# Designing a minibinder for the UPF0260 protein A9G10_11150

A tryptophan near the C-terminus is the landmark of this site on our target, the UPF0260 protein A9G10_11150 from Pseudomonadota. Side chains from an 86-residue minibinder gather around it.

Target sequence: MIEPFWKGKTLDQLSDDEWEQLCDGCGQCCLNKLMDEDTDEILYTNVACNLLDANTCQCKHYANRFKYEPDCIKLTRENLLTIEWLPLSCSYRYFQKNGELPEWHPLIAGNKKLMHELKISVKNRIVYEKDVICWEDHII

Starting binder: VEMEVRDRTVIFRDRRGTVEIPLADIDKLYLRMNIRGTRLLLRLKNGRVIYIHDDGPGSRALIRRFFVVLKRVLREDRERARAAAQ

The two are predicted to dock like this:
């Protein structure tokens, strides 16, 4: 019986390949967050970057994403804690806090079905930036 | 991109041009953030939305600084306008 590669490790102990495998593919980081001028609260929306595929929850043109979005962030062990708008459901944050993956994580469940059923992912639950008329209608 | 406030107008300049927006026309200001970038979102009273971003190094920090400055400027302008109307 081979132990899962993350067992007993912190995020800092994962190889770069292991780090990439922890991504759940939920698409939440591609959703726009709004900081309110009056309260400085972070308001979450269902408005996605135009490059996100709503069905797969993956970036269209991932290999060339920086060509289309030069400000794109690669999540790293170093910046994870400084990104205040990263959703709590993000598996990197969950793992950092708990030392384990959630039960719905594709590496645990064997596929993405449970993640989608629990509405953790953005699958088919988004609108695109290009189609927004009133941002406040999309705050969730 | 560069931001300047003068004569009750906010002015944004970059290599592609200049956008001038009277402070009185701005209904709401947001900082819009995701993994792909950060932008100012200015909702105007007529319903139009203007997005301000920067493509250079440190763009996220610059746009956040613009947000902090502009929300203060807007608050002060609205207070002065309210006082002048009384």
């Amino acid at each position: 019986m081979i132990e899962p590669f993350w067992k007993g490790k912190t995020l800092d102990q994962l190889s770069d390949d292991e780090w990439e495998q922890l991504c759940d593919g939920c698409g939440q980081c591609c959703l726009n967050k709004l900081m309110d001028e009056d309260t400085d609260e972070i308001l979450y929306t269902n408005v996605a970057c135009n490059l996100l595929d709503a069905n797969t929850c993956q970036c269209k043109h991932y290999a060339n994403r920086f060509k289309y979005e030069p400000d794109c962030i690669k999540l790293t062990r170093e910046n994870l804690l400084t990104i205040e708008w990263l959703p709590l459901s993000c598996s990197y944050r969950y793992f950092q806090k708990n030392g384990e993956l959630p039960e719905w994580h594709p590496l645990i469940a064997g596929n993405k079905k449970l993640m989608h059923e629990l509405k953790i992912s953005v699958k088919n639950r988004i609108v695109y930036e290009k189609d927004v008329i009133c941002w406040e209608d999309h705050i969730i | 991109v560069e931001m300047e406030v003068r004569d009750r107008t906010v002015i944004f300049r970059d290599r592609r041009g200049t956008v001038e927006i009277p402070l009185a026309d701005i209904d709401k200001l947001y900082l819009r953030m995701n993994i792909r970038g950060t932008r100012l979102l200015l909702r105007l009273k007529n319903g139009r939305v203007i997005y301000i971003h920067d493509d250079g190094p440190g763009s996220r920090a610059l746009i956040r600084r613009f947000f902090v400055v502009l929300k203060r400027v807007l608050r002060e302008d609205r207070e002065r306008a309210r006082a002048a109307a009384q």

All the structures and binding effects here are computed, not measured.

The binder's fourth strand pairs with target Lys33 and Met35, its fifth strand meets that tryptophan, target Trp135, and its helix faces several acidic residues. Each variant mutates the baseline, the best binder so far, and its mutations carry forward only if predicted binding improves. Residues belong to the binder unless marked as the target's.

## 1. R60P, F67M, K71E

Q: Do R60P, F67M and K71E raise predicted binding?

A: They don't; they lower it. In the helix, Pro60 loses arginine's hold on target Asp71 and Ile73, and Met67 loses contact with target Met35. Glu71 gives up a salt bridge to target Asp40 and sits near target Asp38, where like charges probably repel.

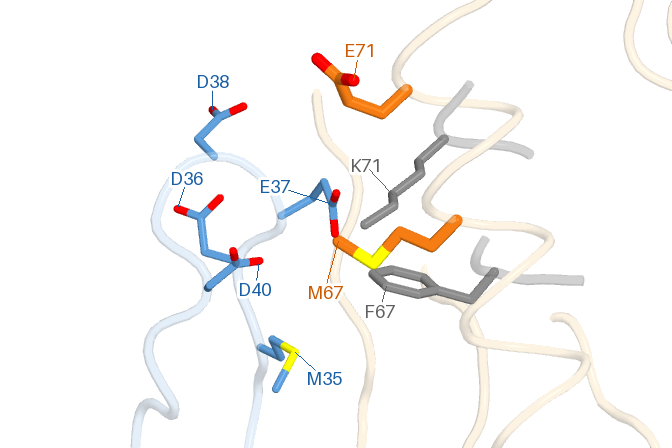
F67M and K71E, with old side chains gray and new ones orange, beside target Met35, Glu37, Asp38 and Asp40 in blue. Only one of the repeated predictions is pictured each time, with dashes for its possible hydrogen bonds; the discussion ignores those that don't recur across predictions.

## 2. R36H, D55K, P57R

Q: If the binder carried R36H, D55K and P57R, would its modelled binding get stronger?

A: Yes, it would, and these loop mutations enter the baseline. His36 still rests against target Cys49, Glu69 and Cys72, though the backbone hydrogen bond to the last is gone. Lys55 makes no lasting contact, but it removes a negative charge near target Asp71, which Arg57 now grazes and Arg60 engages more fully. Relief of repulsion is a plausible cause, although no mutation is tested alone.

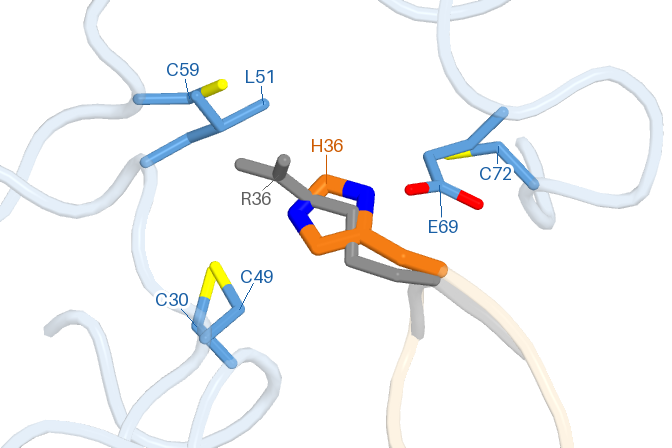
R36H beside target Cys49, Glu69 and Cys72.

## 3. R32K, H53R, S59G

Q: How does predicted affinity change with R32K, H53R and S59G?

A: It holds steady. On the fourth strand, Lys32 preserves arginine's contacts, including the salt bridge to target Glu129. Gly59 bonds to target Asp71 through its backbone, replacing serine's hydrogen bond. Loop residue Arg53 adds a salt bridge to target Glu69, with no net benefit.

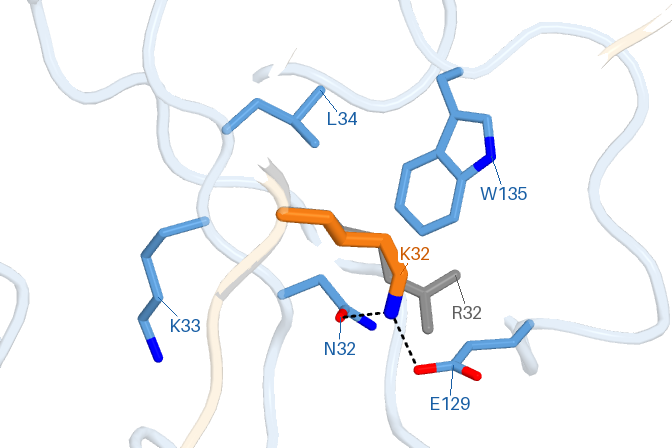
R32K beside target Asn32, Leu34, Glu129 and Trp135.

## 4. L31H, N34L, S59A

Q: True or false: relative to the baseline, L31H, N34L and S59A are predicted to favor binding.

A: False; they strongly disfavor it. His31 keeps the strand pairing with target Met35 but loses leucine's nonpolar contact there. Leu34 cannot make asparagine's hydrogen bond to target Asn32, nor Ala59 serine's to target Asp71. Poorer packing and lost polar partners may both contribute.

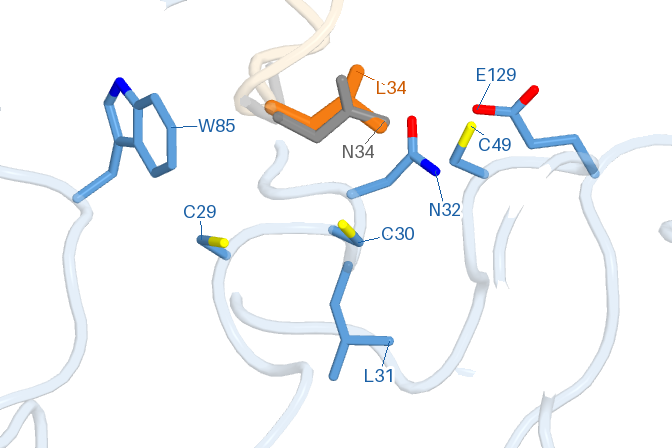
N34L beside target Cys30, Asn32 and Cys49.

## 5. L29K, I35G, F67Y

Q: Is the L29K, I35G, F67Y variant a gain, a loss or neutral for predicted binding?

A: A loss. Ile35, just past the fourth strand, fills a pocket of target Cys29, Cys30, Ile73, Leu75 and Trp85. Glycine keeps the backbone hydrogen bonds but leaves that pocket empty, while Tyr67 only skims the surface phenylalanine covered. A new salt bridge from Lys29 to target Glu37 evidently fails to compensate.

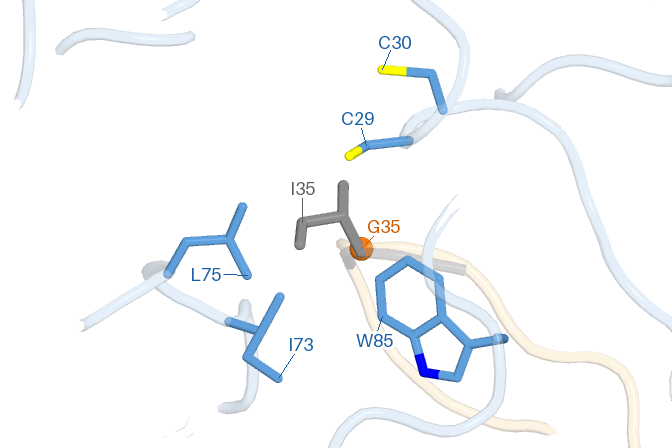
I35G among target Cys29, Cys30, Ile73, Leu75 and Trp85.

## 6. I35L, Y51G

Q: Do I35L and Y51G raise computed binding?

A: They don't; they lower it sharply. Leu35 retains most of the pocket, losing only target Cys30. On the fifth strand, Gly51 removes the ring and hydrogen bond that engaged target Trp135. That looks the greater injury, though the two effects are not separated.

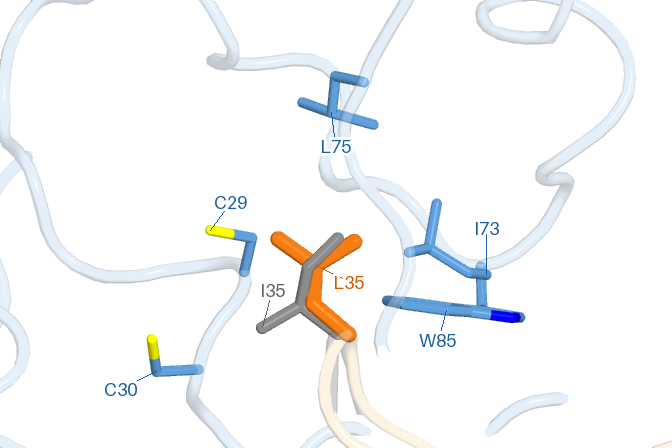
I35L among target Cys29, Cys30, Ile73, Leu75 and Trp85.

## 7. N34Q, R60Y, R64N

Q: With N34Q, R60Y and R64N, would predicted binding get stronger?

A: No, it would weaken greatly. The longer Gln34 shifts its hydrogen bond from target Asn32 to target Glu129. Tyr60 abandons target Asp71 and Ile73 for a hydrogen bond to target Glu84, which loses its salt bridge from position 64. Removing two arginines probably suits this acidic surface poorly.

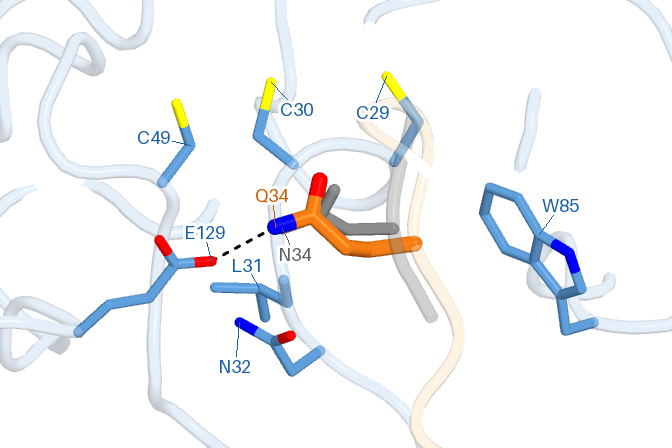
N34Q beside target Cys30, Asn32 and Glu129.

## 8. E4T, H53R

Q: What happens to predicted affinity with E4T and H53R?

A: It stays level. Position 4, on the first strand, does not engage the target with either side chain. Arg53 again reaches target Glu69 where histidine had no stable partner, so an extra salt bridge need not improve a design.

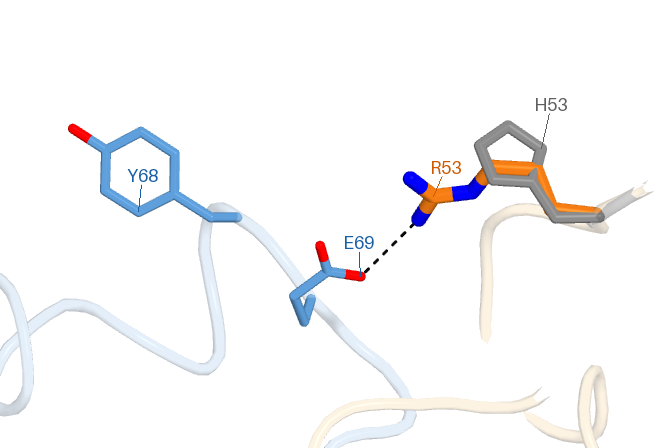
H53R beside target Tyr68 and Glu69.

## 9. D7N, R32M, R57P

Q: True or false: D7N, R32M and R57P would favor modelled binding.

A: False; it is essentially unaffected. Met32 loses arginine's polar bonds but still lies along target Asn32, Leu34 and Trp135, while Arg39 takes over the salt bridge to target Glu129. A long side chain may therefore matter more than charge at 32. Asn7 stays off the interface, and Pro57, like arginine, only brushes target Asp71.

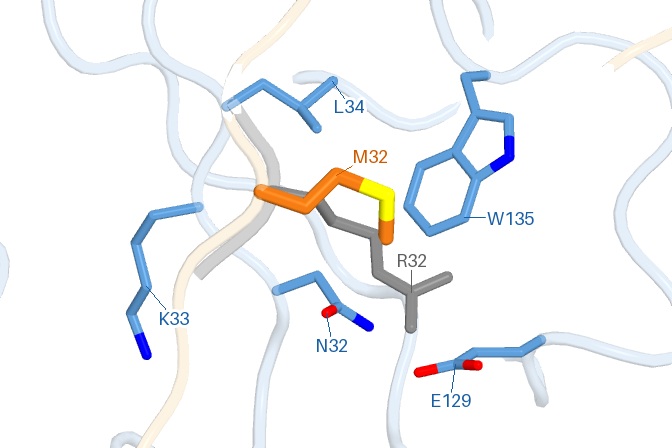
R32M beside target Asn32, Leu34, Glu129 and Trp135.

## 10. L29D, L31Q, R43Y

Q: Gain, loss or neutral: where do L29D, L31Q and R43Y leave predicted binding?

A: At a large loss. Asp29 lets go of target Glu37, plausibly through repulsion, and Gln31 keeps only backbone pairing with target Met35. Tyr43 forfeits the salt bridge to target Glu136, and Lys28 turns to that residue, leaving target Asp36 and Asp38.

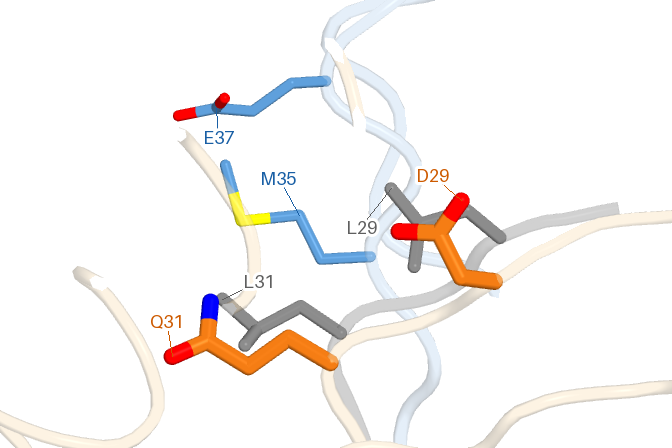
L31Q and L29D beside target Met35 and Glu37.

## 11. R32K, H53R

Q: What is the expected binding consequence of R32K with H53R?

A: Little change. Lys32 again stands in for arginine, and Arg53 pairs with target Glu69. Since Ser59 is retained this time, S59G is unlikely to be masking a gain in variant 3.

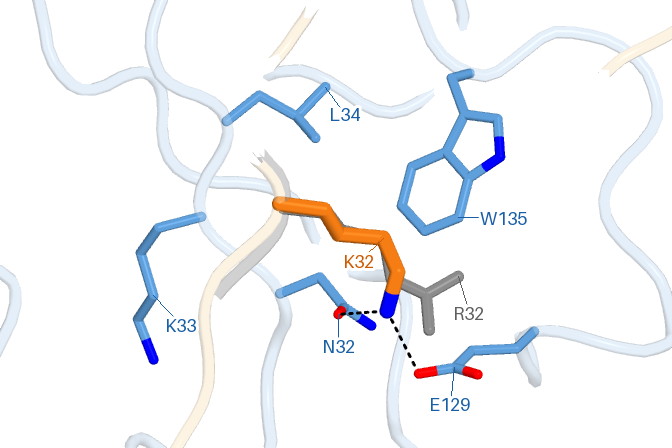
R32K with target Asn32, Leu34, Glu129 and Trp135.

## 12. R43Y, Y51F, R60L

Q: In short, what do R43Y, Y51F and R60L do to predicted binding?

A: They greatly reduce it. Phe51 still leans on target Trp135 but lacks the hydroxyl that bonded to it. Tyr43 loses target Glu136, and Leu60 loses target Asp71 and Ile73. Hydrophobic bulk seems a poor substitute for this set of polar interactions.

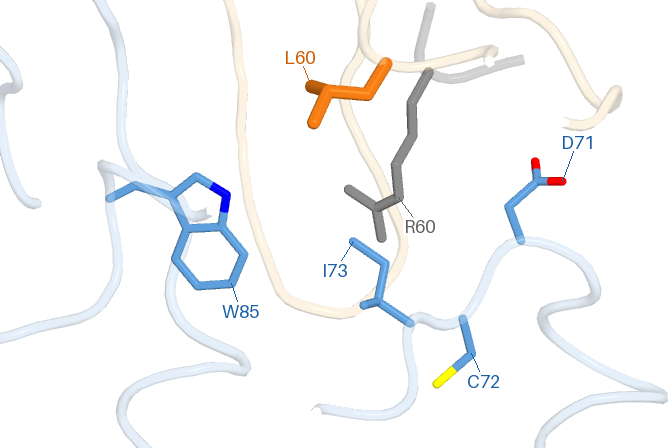
R60L beside target Asp71, Cys72, Ile73 and Trp85.

## 13. V1M, R32K

Q: Do V1M and R32K raise predicted binding?

A: They do, and both join the baseline. The contacts do not explain why. Neither valine nor methionine at the N-terminus holds the target, and Lys32 repeats arginine's interactions. R32K also appears in the neutral variants 3 and 11, so we cannot simply credit lysine.

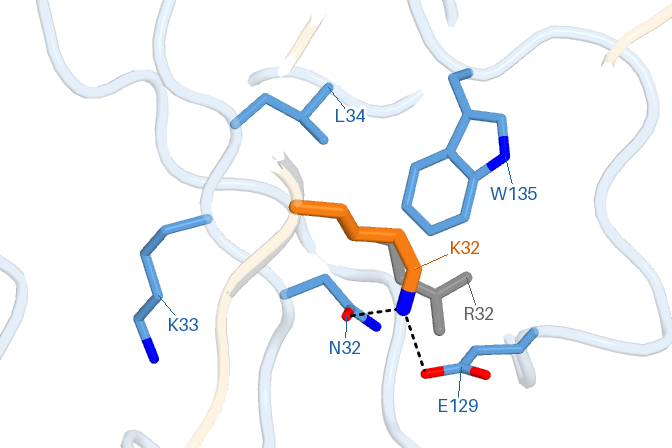
R32K near target Asn32, Leu34, Glu129 and Trp135.

## 14. L41K, S59A, F67L

Q: If the binder carried L41K, S59A and F67L, would computed binding strengthen?

A: No, it would be far weaker. The smaller Leu67 loses target Met35 and scarcely reaches target Glu37, while Ala59 drops the hydrogen bond to target Asp71. Lys41 still meets target Trp135 from the fifth strand, but its charge may be costly where leucine sat.

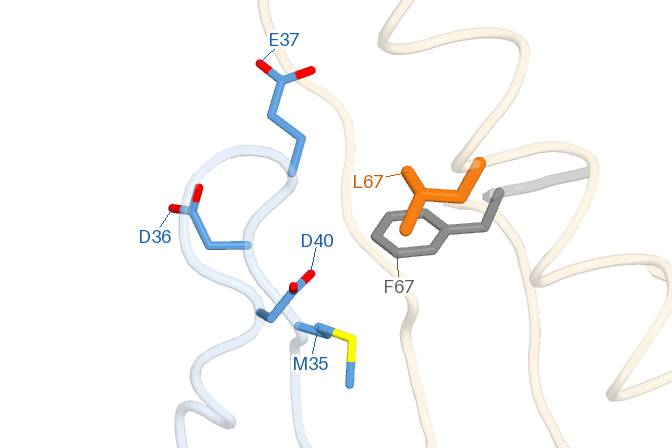
F67L beside target Met35 and Glu37.

## 15. G58S, F67W, R75E

Q: How does predicted affinity respond to G58S, F67W and R75E?

A: It hardly moves. Trp67 keeps phenylalanine's contacts with target Met35 and Glu37 and adds target Asp36, suggesting room for a larger ring. Ser58 loses glycine's backbone bond to target Asp71, and Glu75 gives up only glancing contacts.

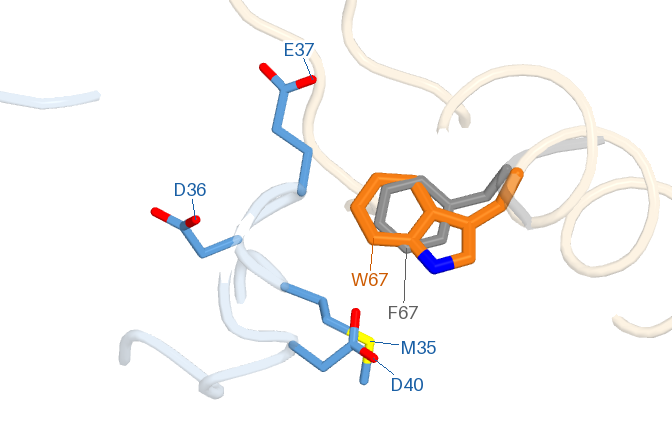
F67W beside target Met35, Asp36 and Glu37.

## 16. K28V, R43S, G58A

Q: True or false: K28V, R43S and G58A are expected to favor binding.

A: False; they disfavor it. Val28 cannot form lysine's salt bridges to target Asp36 and Asp38, and Ser43 falls short of target Glu136. Ala58 also loses the backbone bond to target Asp71. Lost charge pairing along the strands is a likely cause.

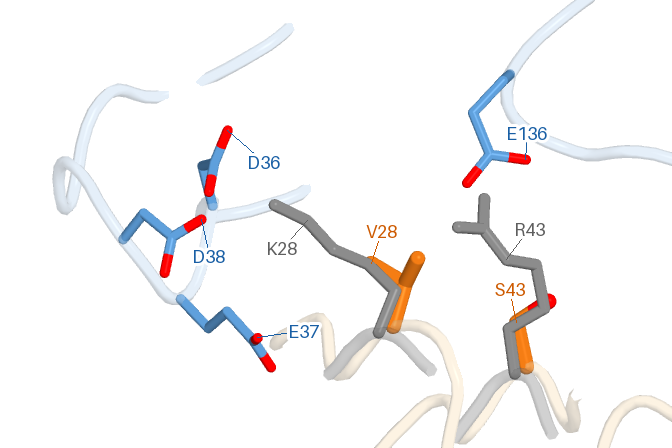
K28V and R43S beside target Asp36, Glu37, Asp38 and Glu136.

## 17. H53R, S59G

Q: Is H53R with S59G a gain, a loss or neutral for modelled binding?

A: Neutral. Arg53 gains its salt bridge to target Glu69, while Gly59, at the start of the helix, loses serine's hydrogen bond to target Asp71. The effects may cancel, but variant 8 suggests that both are small.

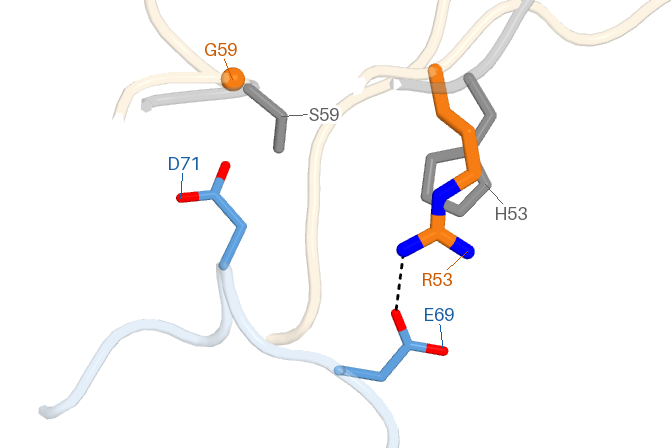
S59G and H53R beside target Glu69 and Asp71.

## 18. M33R, R78W

Q: What is the predicted consequence of M33R and R78W?

A: Much reduced binding. Met33 nestles among target Lys33, Met35 and Trp85. Arginine keeps the strand pairing and gains a salt bridge to target Glu84, but of that packing only the tryptophan contact survives. In the helix, Trp78 loses the salt bridge to target Glu37, so either mutation could be responsible.

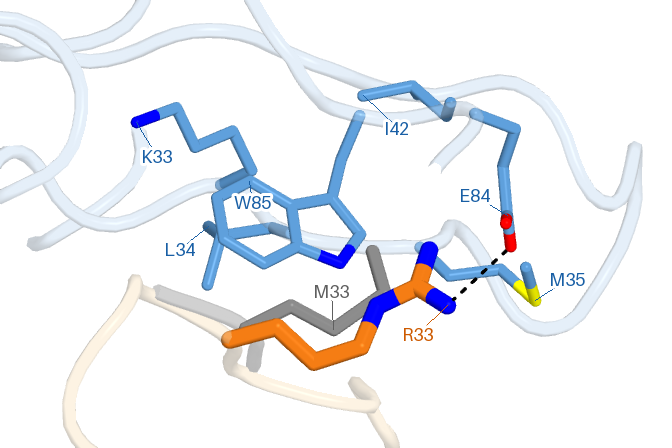
M33R among target Lys33, Met35, Glu84 and Trp85.

## 19. K28V, I35V, K71L

Q: Do K28V, I35V and K71L raise predicted binding?

A: They don't; it falls steeply. The shorter Val35 no longer reaches target Leu75 and Trp85. Val28 and Leu71 surrender salt bridges to target Asp36, Asp38 and Asp40. An underfilled pocket probably compounds the loss of charge pairing.

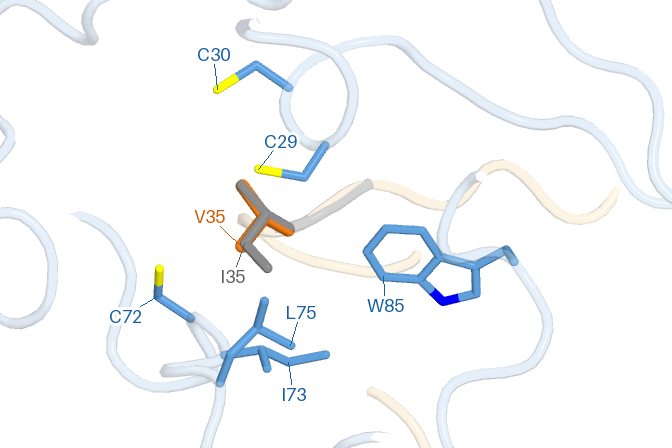
I35V among target Cys29, Cys30, Ile73, Leu75 and Trp85.

## The final design

The best design overall is variant 13, which carries V1M, R32K, R36H, D55K and P57R. It is predicted to bind better than the starting binder, and its interface is modelled with confidence.

Final binder: MEMEVRDRTVIFRDRRGTVEIPLADIDKLYLKMNIHGTRLLLRLKNGRVIYIHDKGRGSRALIRRFFVVLKRVLREDRERARAAAQ

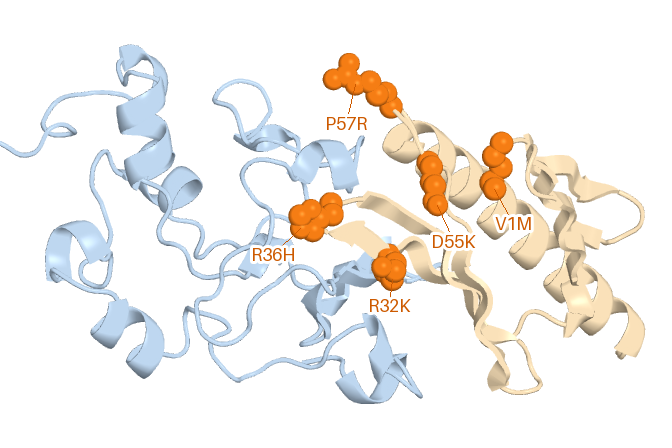
The final complex, with the target pale blue, the binder pale orange and side chains that differ from the start as orange spheres.

## What this target wants

The predictions favor a paired strand backed by nonpolar side chains: Leu31 and Met33 against target Met35, Ile35 filling the pocket by target Trp85, and phenylalanine or tryptophan at helix position 67. Asn34 suits target Asn32, while Leu41, Tyr51 and a long side chain at 32 surround target Trp135.

Around this core, they favor positive charge facing the target's acids, at Lys28, Arg43, Arg60, Arg64, Lys71 and Arg78. Because the mutations come in groups, each individual preference is an inference.

They argue against acidic residues at 29, 55 and 71, polar replacements at 31 and 33, and smaller side chains at 35 and 51. Preserving the existing packing and charge pairs appears to matter more than adding a salt bridge such as the one from Arg53.